# Mutating a helical minibinder against a DUF3515 protein

A glutamine in a surface loop stood out at the binding site on this target, a DUF3515 domain-containing protein from Microbacteriaceae. The starting design, an 83-residue minibinder, gathered several side chains around it and also reached a neighboring helix. All structures here were modeled, and every effect on binding is a prediction, not a measurement.

Target sequence: MLRLTAVTLIALGALTGCAQTVSLDPAEDAKNAGCAEVAVRLPDAVGDLPLRETNAQGTGAWGSPASVLLRCGVAIPDRASTLPCVLVEDVYWLRDDADAPNYVFTTYGRDPATEVIVNRDVTSPGSALYDLVDAVGATEETAQCTEIEDSLGAPTPTETPEPTPAP

Starting binder: QRRRRRYRNNRLMQILLKMVRRAFEVGQSEEVQQKQSPFRKVYRNLSAGNLEEGRRLLRELLEKAAAAFGDDEFARLLEEVDQ

Computed backbone of the complex, before any changes:
């Protein structure tokens, strides 16, 4: 009886220690020195989602299961992109919500470019991007969006556009 | 977020940034990623103004990198930390 109880406790402890390394592929330009600047600045948490270990240079992952993913060094978006542009602090992002609830945000006008994927059922995309701005903002800005969407998801009711205030 | 007034000593921060950029250039992807947690710890100490702890951690990382890789940049940066 006592030995069986001890084995049960050990098994429970093993189950609680299963925070595994997230397997990611590095982006094509992950060795860019600007990605070193991003990586060293990654926050310990995005919202309440803790940072996890990953196996790929220039990447970050938060939450269990991983619900925010970052890859520095992705292809720099084409100026002709038709994706809506959102501004969070001083960083412009192109939003691709085709694979909802996983929203894909790619920096616009920065070299290297950074991709952030946010599961919006788990955490707010706006809050997640705010938490990442210090890291991503360390990259060189080369352009700005000229048209900016006010929301990170649904279209707003018709109103006269205004300059986006500082967040 | 608390306002920080400790960015005046950017010398140690520049040494850290040179080290991480060099590691990104010369390291293998998985090996560099293994070192990111220690690199971020130095960054956070220096950013918070914990310069004594940040210098100690930075010296430790540079000593390990210089010994393991034999790359002259890490040894040169290690000398700069102590100045």

The glutamine was target Gln57, touched by binder Phe24, Ser29, Val32 and Gln33. Binder helix 1 lay against target Ala33, Ala36 and Glu37, while helix 2 extended to target Val40, Arg41, Leu42 and Asp44. Each variant was made from the best design so far, called the template, and compared with it. All mutations were in the binder.

## 1. Gly27Gln + Gln36Leu

This variant was predicted to bind worse than the starting design. Binder Gly27, in the loop between helices 1 and 2, had made a backbone hydrogen bond to target Lys31. Glutamine only grazed target Lys31 and Gln57, and the pose shifted. Binder Leu36 made little contact, like the glutamine before it. The loop may have needed glycine's backbone freedom, although the mutations were not tested apart.

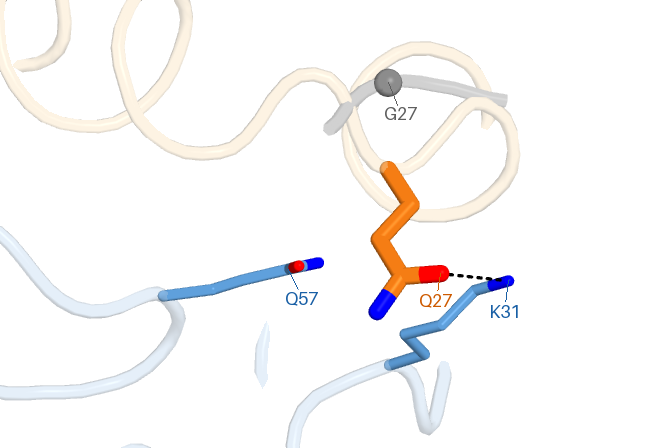
Gly27Gln near target Lys31 and Gln57, with the old side chain in gray, the new one in orange and target residues in blue. Dashes in these pictures mark polar contacts in a single prediction; the text counts only contacts that most of the models share.

## 2. Gln1His + Val20Ile

The pair came out behind in the prediction. Binder Val20 had rested on target Ala36, and isoleucine reached target Val40 as well. Binder position 1 had no steady contact in either form. The added nonpolar contact brought no net benefit, and the contacts did not explain the decline.

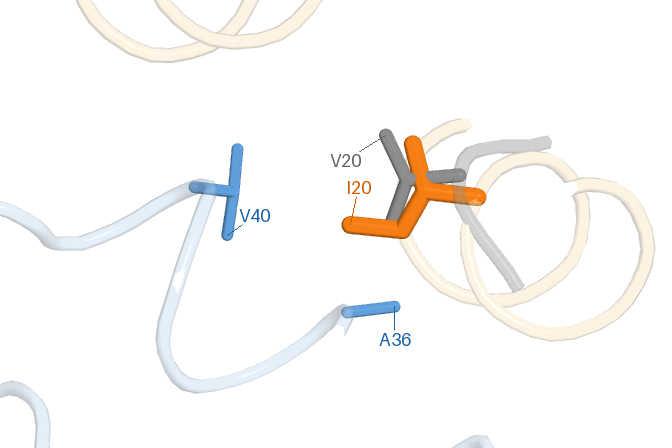
Val20Ile beside target Ala36 and Val40.

## 3. Gln1Met + Val20Leu

These mutations were predicted to be severely damaging. Binder Leu20 also touched target Ala36 and Val40, but the pose moved, breaking the hydrogen bonds from binder Gly27 to target Lys31 and from binder Gln33 to target Thr54. Since position 1 again stayed clear of the target, both results suggested limited room at position 20 for anything larger than valine.

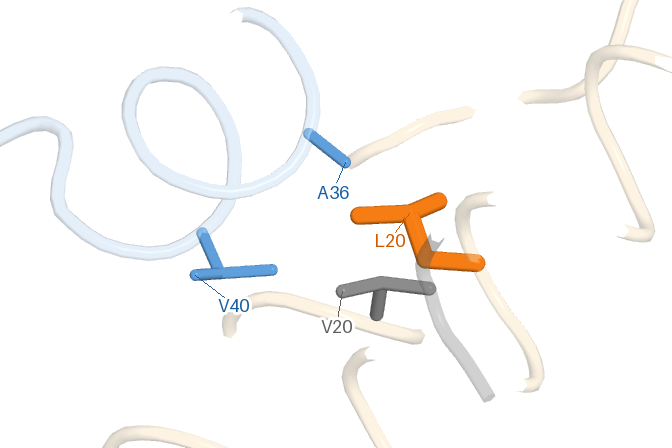
Val20Leu beside target Ala36 and Val40.

## 4. Phe24Ala + Ser29Met

Predicted binding was worse. Binder Phe24 had nestled among target Lys31, Cys35, Ala36, Ala39, Gln57 and Gly58, and alanine gave up nearly all of that contact. Binder Met29 lost serine's hydrogen bond to the target Gln57 backbone but lay against target Cys35, Ala36 and Gln57 in a shifted pose. It may have partly filled the space left by the ring.

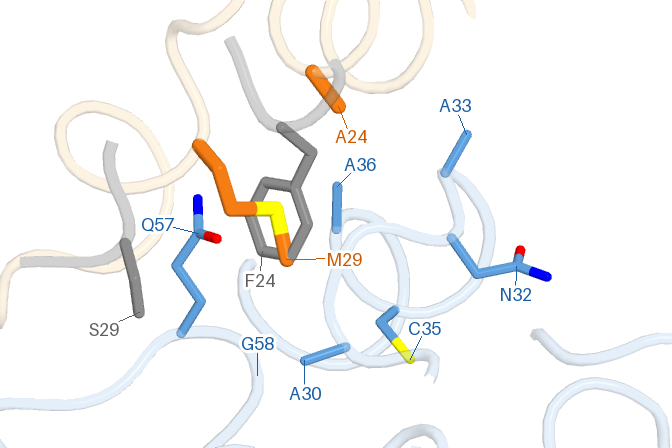
Phe24Ala and Ser29Met with target Ala30, Asn32, Ala33, Cys35, Ala36, Gln57 and Gly58.

## 5. Glu30His + Val32Ala

This variant fell far behind in the prediction. Binder Val32 had leaned on target Gln57, whereas alanine held no steady contact. Binder His30 lost glutamate's faint touch on target Asn55, and the hydrogen bonds to target Lys31 and Thr54 disappeared. Lost support for target Gln57 was a plausible cause, though either mutation could have contributed.

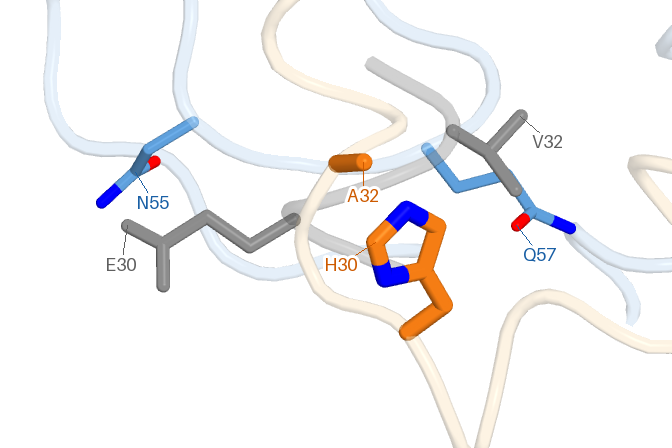
Val32Ala and Glu30His near target Asn55 and Gln57.

## 6. Leu17Trp + Arg40Tyr

The combination was predicted to bind far worse. Binder Leu17 had touched target Glu37, and binder Arg40 had stretched across target Val40, Leu42 and Leu51. With bulky rings replacing both, the complex could not be modeled with confidence, so any clash remained conjecture.

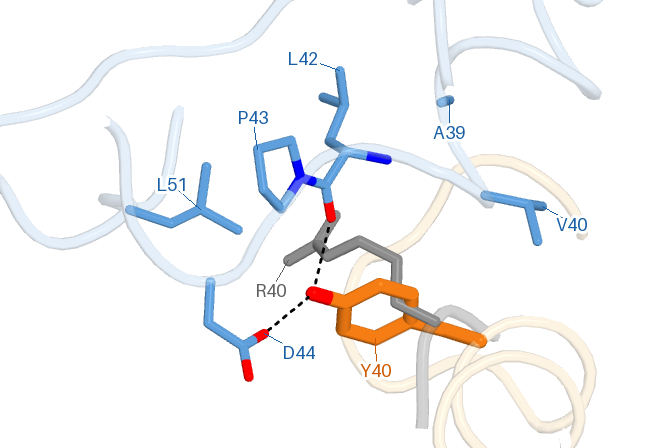
Arg40Tyr with target Ala39, Val40, Leu42, Pro43, Asp44 and Leu51.

## 7. Arg21Gln + Gln28Leu

A large loss of binding was predicted. Binder Gln21 kept arginine's contact with target Ala33 but, being neutral, could not keep its salt bridge to target Glu37. Binder Leu28 lost a light contact with target Gln57. The pose shifted, and binder Arg8 and Arg4 paired with target Glu37 and Asp134, respectively. These new salt bridges apparently did not make up for the contacts lost around target Lys31, Thr54 and Gln57.

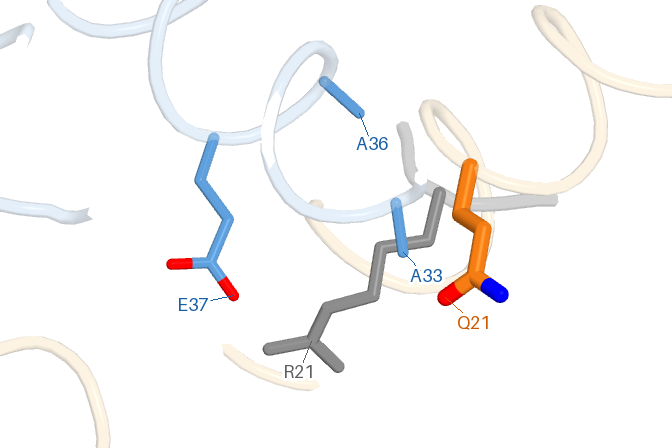
Arg21Gln beside target Ala33, Ala36 and Glu37.

## 8. Arg21Tyr + Arg40Tyr

This pair was predicted to be heavily damaging, and no reliable pose emerged. It removed both the charge facing target Glu37 and the flexible side chain spanning target Val40, Leu42 and Leu51. Arg40Tyr was shared with variant 6, which made it a suspect, but variant 7 had also fared badly without binder Arg21.

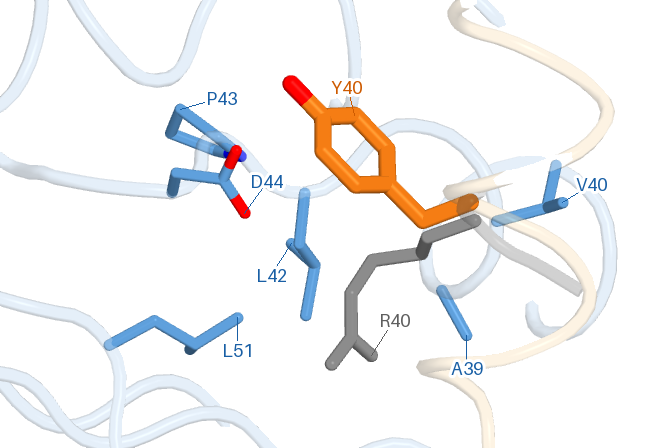
Arg40Tyr, with the variant laid onto the earlier design's pose, near target Ala39, Val40, Leu42, Pro43, Asp44 and Leu51.

## 9. Gln28Ser + Tyr43Lys

The variant came out well behind in the prediction. Binder Tyr43 had covered target Val40 and Arg41. Lysine retained only the Arg41 contact, placing like charges together, and binder Arg40 lost its hold on target Val40 and Leu42. Binder Ser28 merely brushed target Lys31. Uncovering the target valine probably mattered more than this marginal change in the loop.

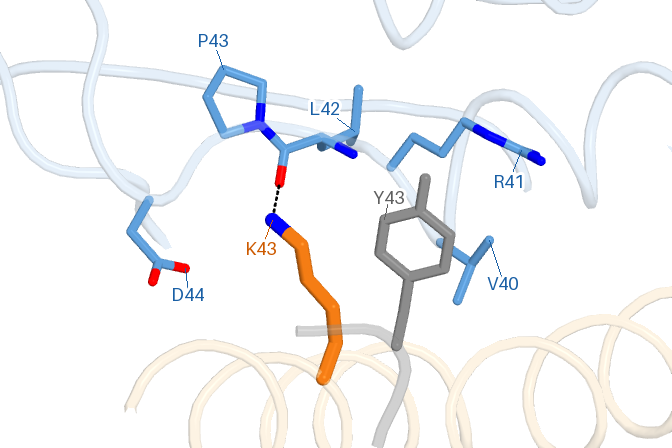
Tyr43Lys with target Val40, Arg41, Leu42, Pro43 and Asp44.

## 10. Phe24Pro + Phe39Tyr

Binding was predicted to be far worse, with no trustworthy placement of the binder. Proline removed the aromatic ring that had lain between the target helix and Gln57, and it could also have distorted binder helix 1. That seemed a likelier cause than adding a hydroxyl to binder Phe39, which had hardly reached target Val40.

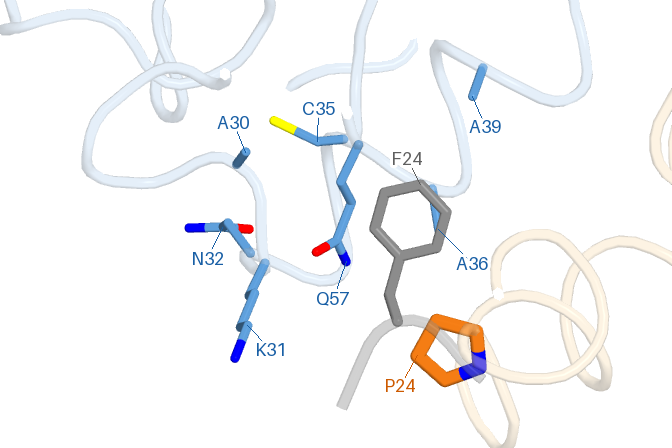
Phe24Pro with target Ala30, Lys31, Asn32, Cys35, Ala36, Ala39 and Gln57.

## 11. Phe24Met + Gln28Val

The prediction put this variant far behind. Binder Met24 touched only target Lys31 and Ala36, and binder Val28 had no steady partner. The pose shifted, and binder Val32 left target Gln57. A flexible nonpolar chain seemed a poor substitute for the flat ring, although every variant replacing Gln28 had also dropped sharply.

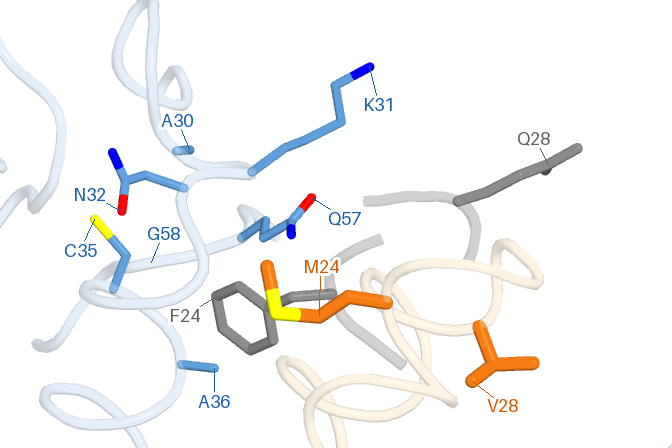
Phe24Met and Gln28Val with target Ala30, Lys31, Asn32, Cys35, Ala36, Gln57 and Gly58.

## 12. Phe39Met + Glu63Lys

This variant was predicted to bind better and became the template. Binder Met39 only skimmed target Val40, as phenylalanine had, and position 63 in helix 3 stayed away from the target. Elsewhere, binder Gln33 traded its contact with target Gln57 for closer engagement of target Thr54, and binder Gln36 hydrogen-bonded to the target Gly58 backbone. Any benefit was presumably indirect and could not be assigned to either mutation.

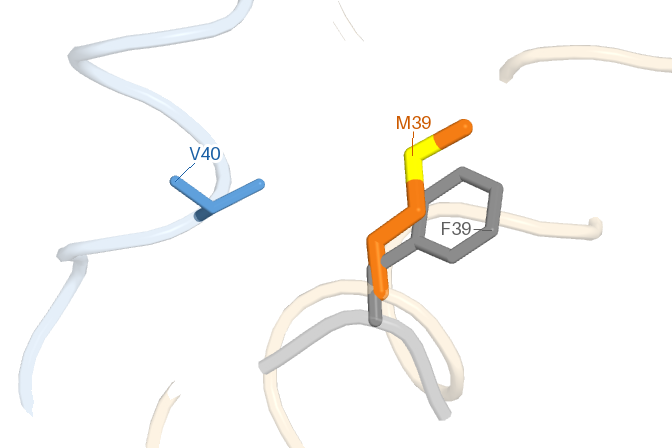
Phe39Met beside target Val40.

## 13. Leu17Tyr + Arg40Thr

Against the new template, this pair was predicted to bind worse. Binder Tyr17 turned a marginal contact into packing against target Val40 and Arg41, with a hydrogen bond to the latter. However, binder Thr40 reached only target Val40, where arginine had also covered Ala39, Leu42 and Leu51. Together with the Arg40Tyr variants, this suggested that position 40 needed a long, flexible side chain.

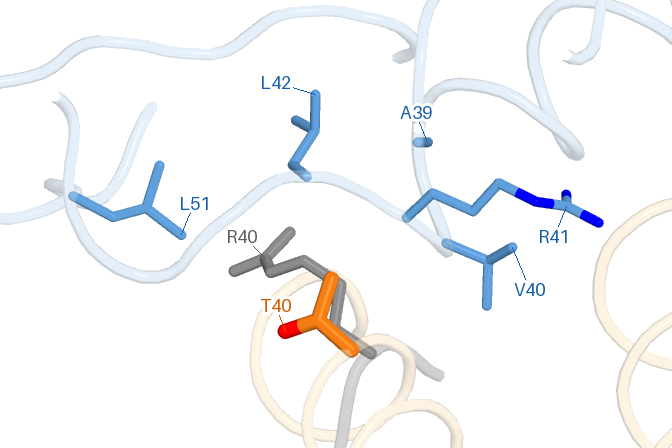
Arg40Thr with target Ala39, Val40, Arg41, Leu42 and Leu51.

## 14. Phe24Tyr + Arg44Met

These mutations were predicted to be tolerated, leaving binding about level, and the template was kept. Binder Tyr24 preserved most of the ring's contacts and added a hydrogen bond to the target Gly58 backbone. Binder Met44 lost arginine's salt bridge to target Asp44 and its hydrogen bond to the target Leu42 backbone. Binder Arg40 took over both, which may have cushioned the loss.

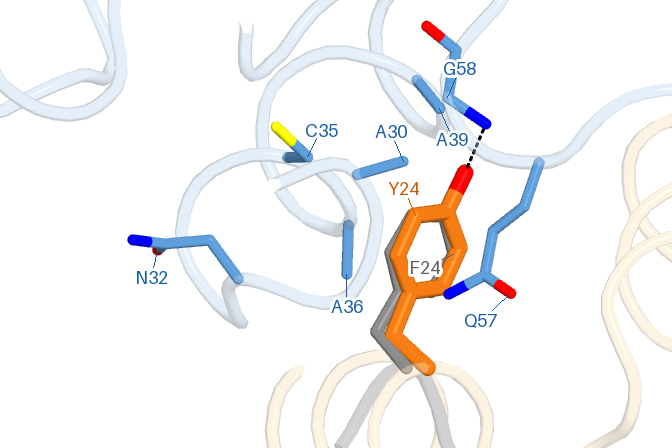
Phe24Tyr with target Ala30, Asn32, Cys35, Ala36, Ala39, Gln57 and Gly58.

## 15. Val32Leu + Gln36Ile

This variant came out behind in the prediction. Binder Leu32 still touched target Gln57, but binder Ser29 lost its hydrogen bond to that residue. Binder Ile36 exchanged glutamine's hydrogen bond to the target Gly58 backbone for nonpolar contact with target Ala39. Considered with variant 1, this hinted that a polar side chain better suited the exposed target backbone near position 36.

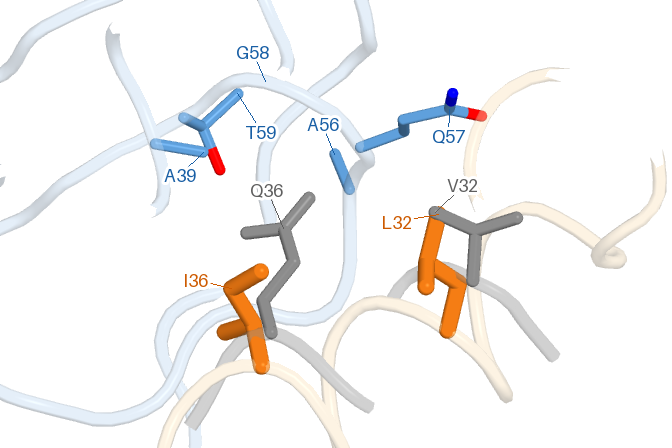
Gln36Ile and Val32Leu with target Ala39, Ala56, Gln57, Gly58 and Thr59.

## 16. Leu16Phe + Lys64Ala

The pair was predicted to be advantageous and was carried forward as the template. Binder Leu16 had made no steady contact, whereas phenylalanine reached target Val40. Binder Gln33 also regained target Gln57 and hydrogen-bonded to the target Thr59 backbone. Covering more of the nonpolar valine was a plausible source of the gain, though Lys64Ala, away from the interface in helix 3, could have helped indirectly.

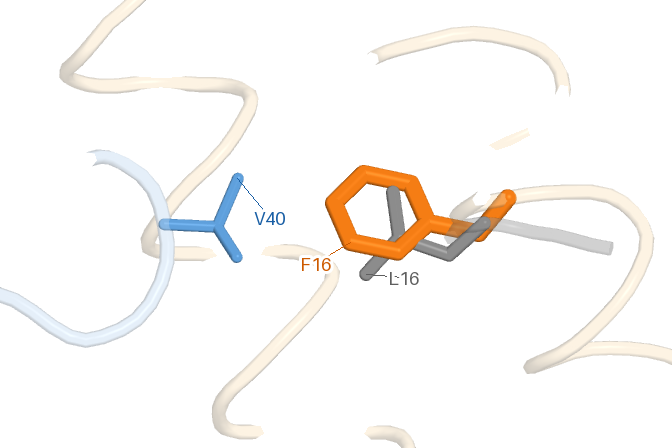
Leu16Phe beside target Val40.

## 17. Arg2Pro + Ser29Asp

Worse binding was predicted for this variant. Binder Asp29 still touched target Gln57 but lost serine's hydrogen bond to its backbone, and binder Gln33 let go of target Gln57 and Thr59. Binder Pro2 lost a faint contact with target Glu89. As in variant 4, losing the small hydroxyl at position 29 may have contributed.

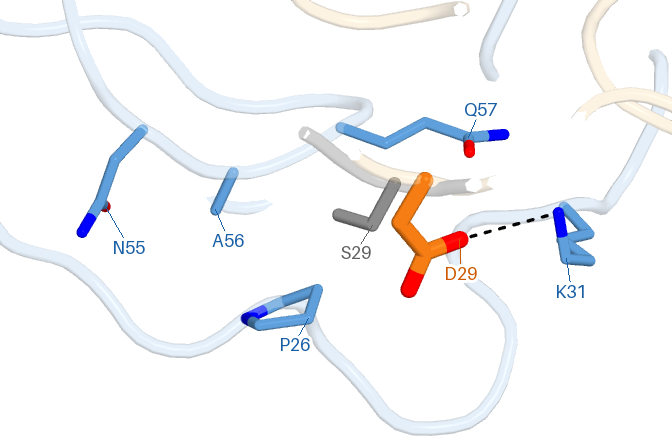
Ser29Asp with target Pro26, Lys31, Asn55, Ala56 and Gln57.

## The best design and what the target wants

Variant 16 was the best overall, carrying Leu16Phe + Phe39Met + Glu63Lys + Lys64Ala. It was predicted to bind better than the starting design, with a confidently modeled interface.

Final binder: QRRRRRYRNNRLMQIFLKMVRRAFEVGQSEEVQQKQSPMRKVYRNLSAGNLEEGRRLLRELLKAAAAAFGDDEFARLLEEVDQ

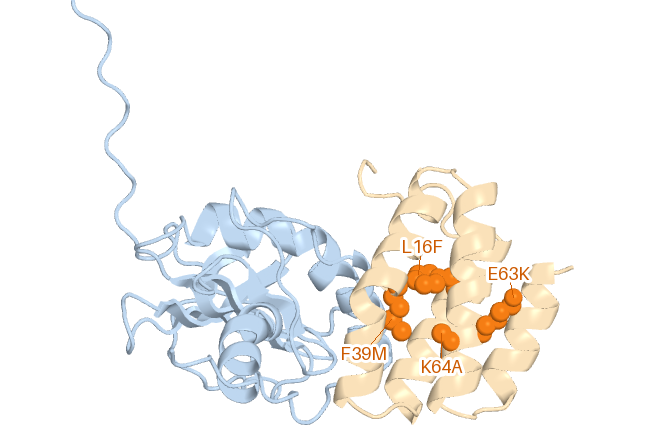
The final complex, with the target in pale blue, the binder in pale orange and side chains that differ from the start as orange spheres.

Because mutations came in pairs, the preferences at individual positions were inferences. The predictions favored an aromatic ring at binder position 24, phenylalanine or tyrosine, between target Cys35, Ala36 and Gln57. Around the target loop from Thr54 to Thr59, they favored binder Ser29, Gln33 and Gln36 for hydrogen bonds and Val32 for compact packing. In the binder's own loop they favored keeping Gly27, bonded to target Lys31, and possibly Gln28.

Around target Val40, the predictions favored nonpolar cover from binder Phe16, Val20, Tyr43 and the long stem of Arg40. They also favored positive charge opposite the target's acids: binder Arg21 for target Glu37, and binder Arg40 or Arg44 for target Asp44.

The changes to avoid, on these predictions, were losing the ring at binder position 24, enlarging Val20, resizing Val32, making position 36 nonpolar, neutralizing Arg21, putting a short or aromatic residue at 40, and placing lysine at 43 beside target Arg41. New contacts seldom improved predicted binding when established ones were lost along the way.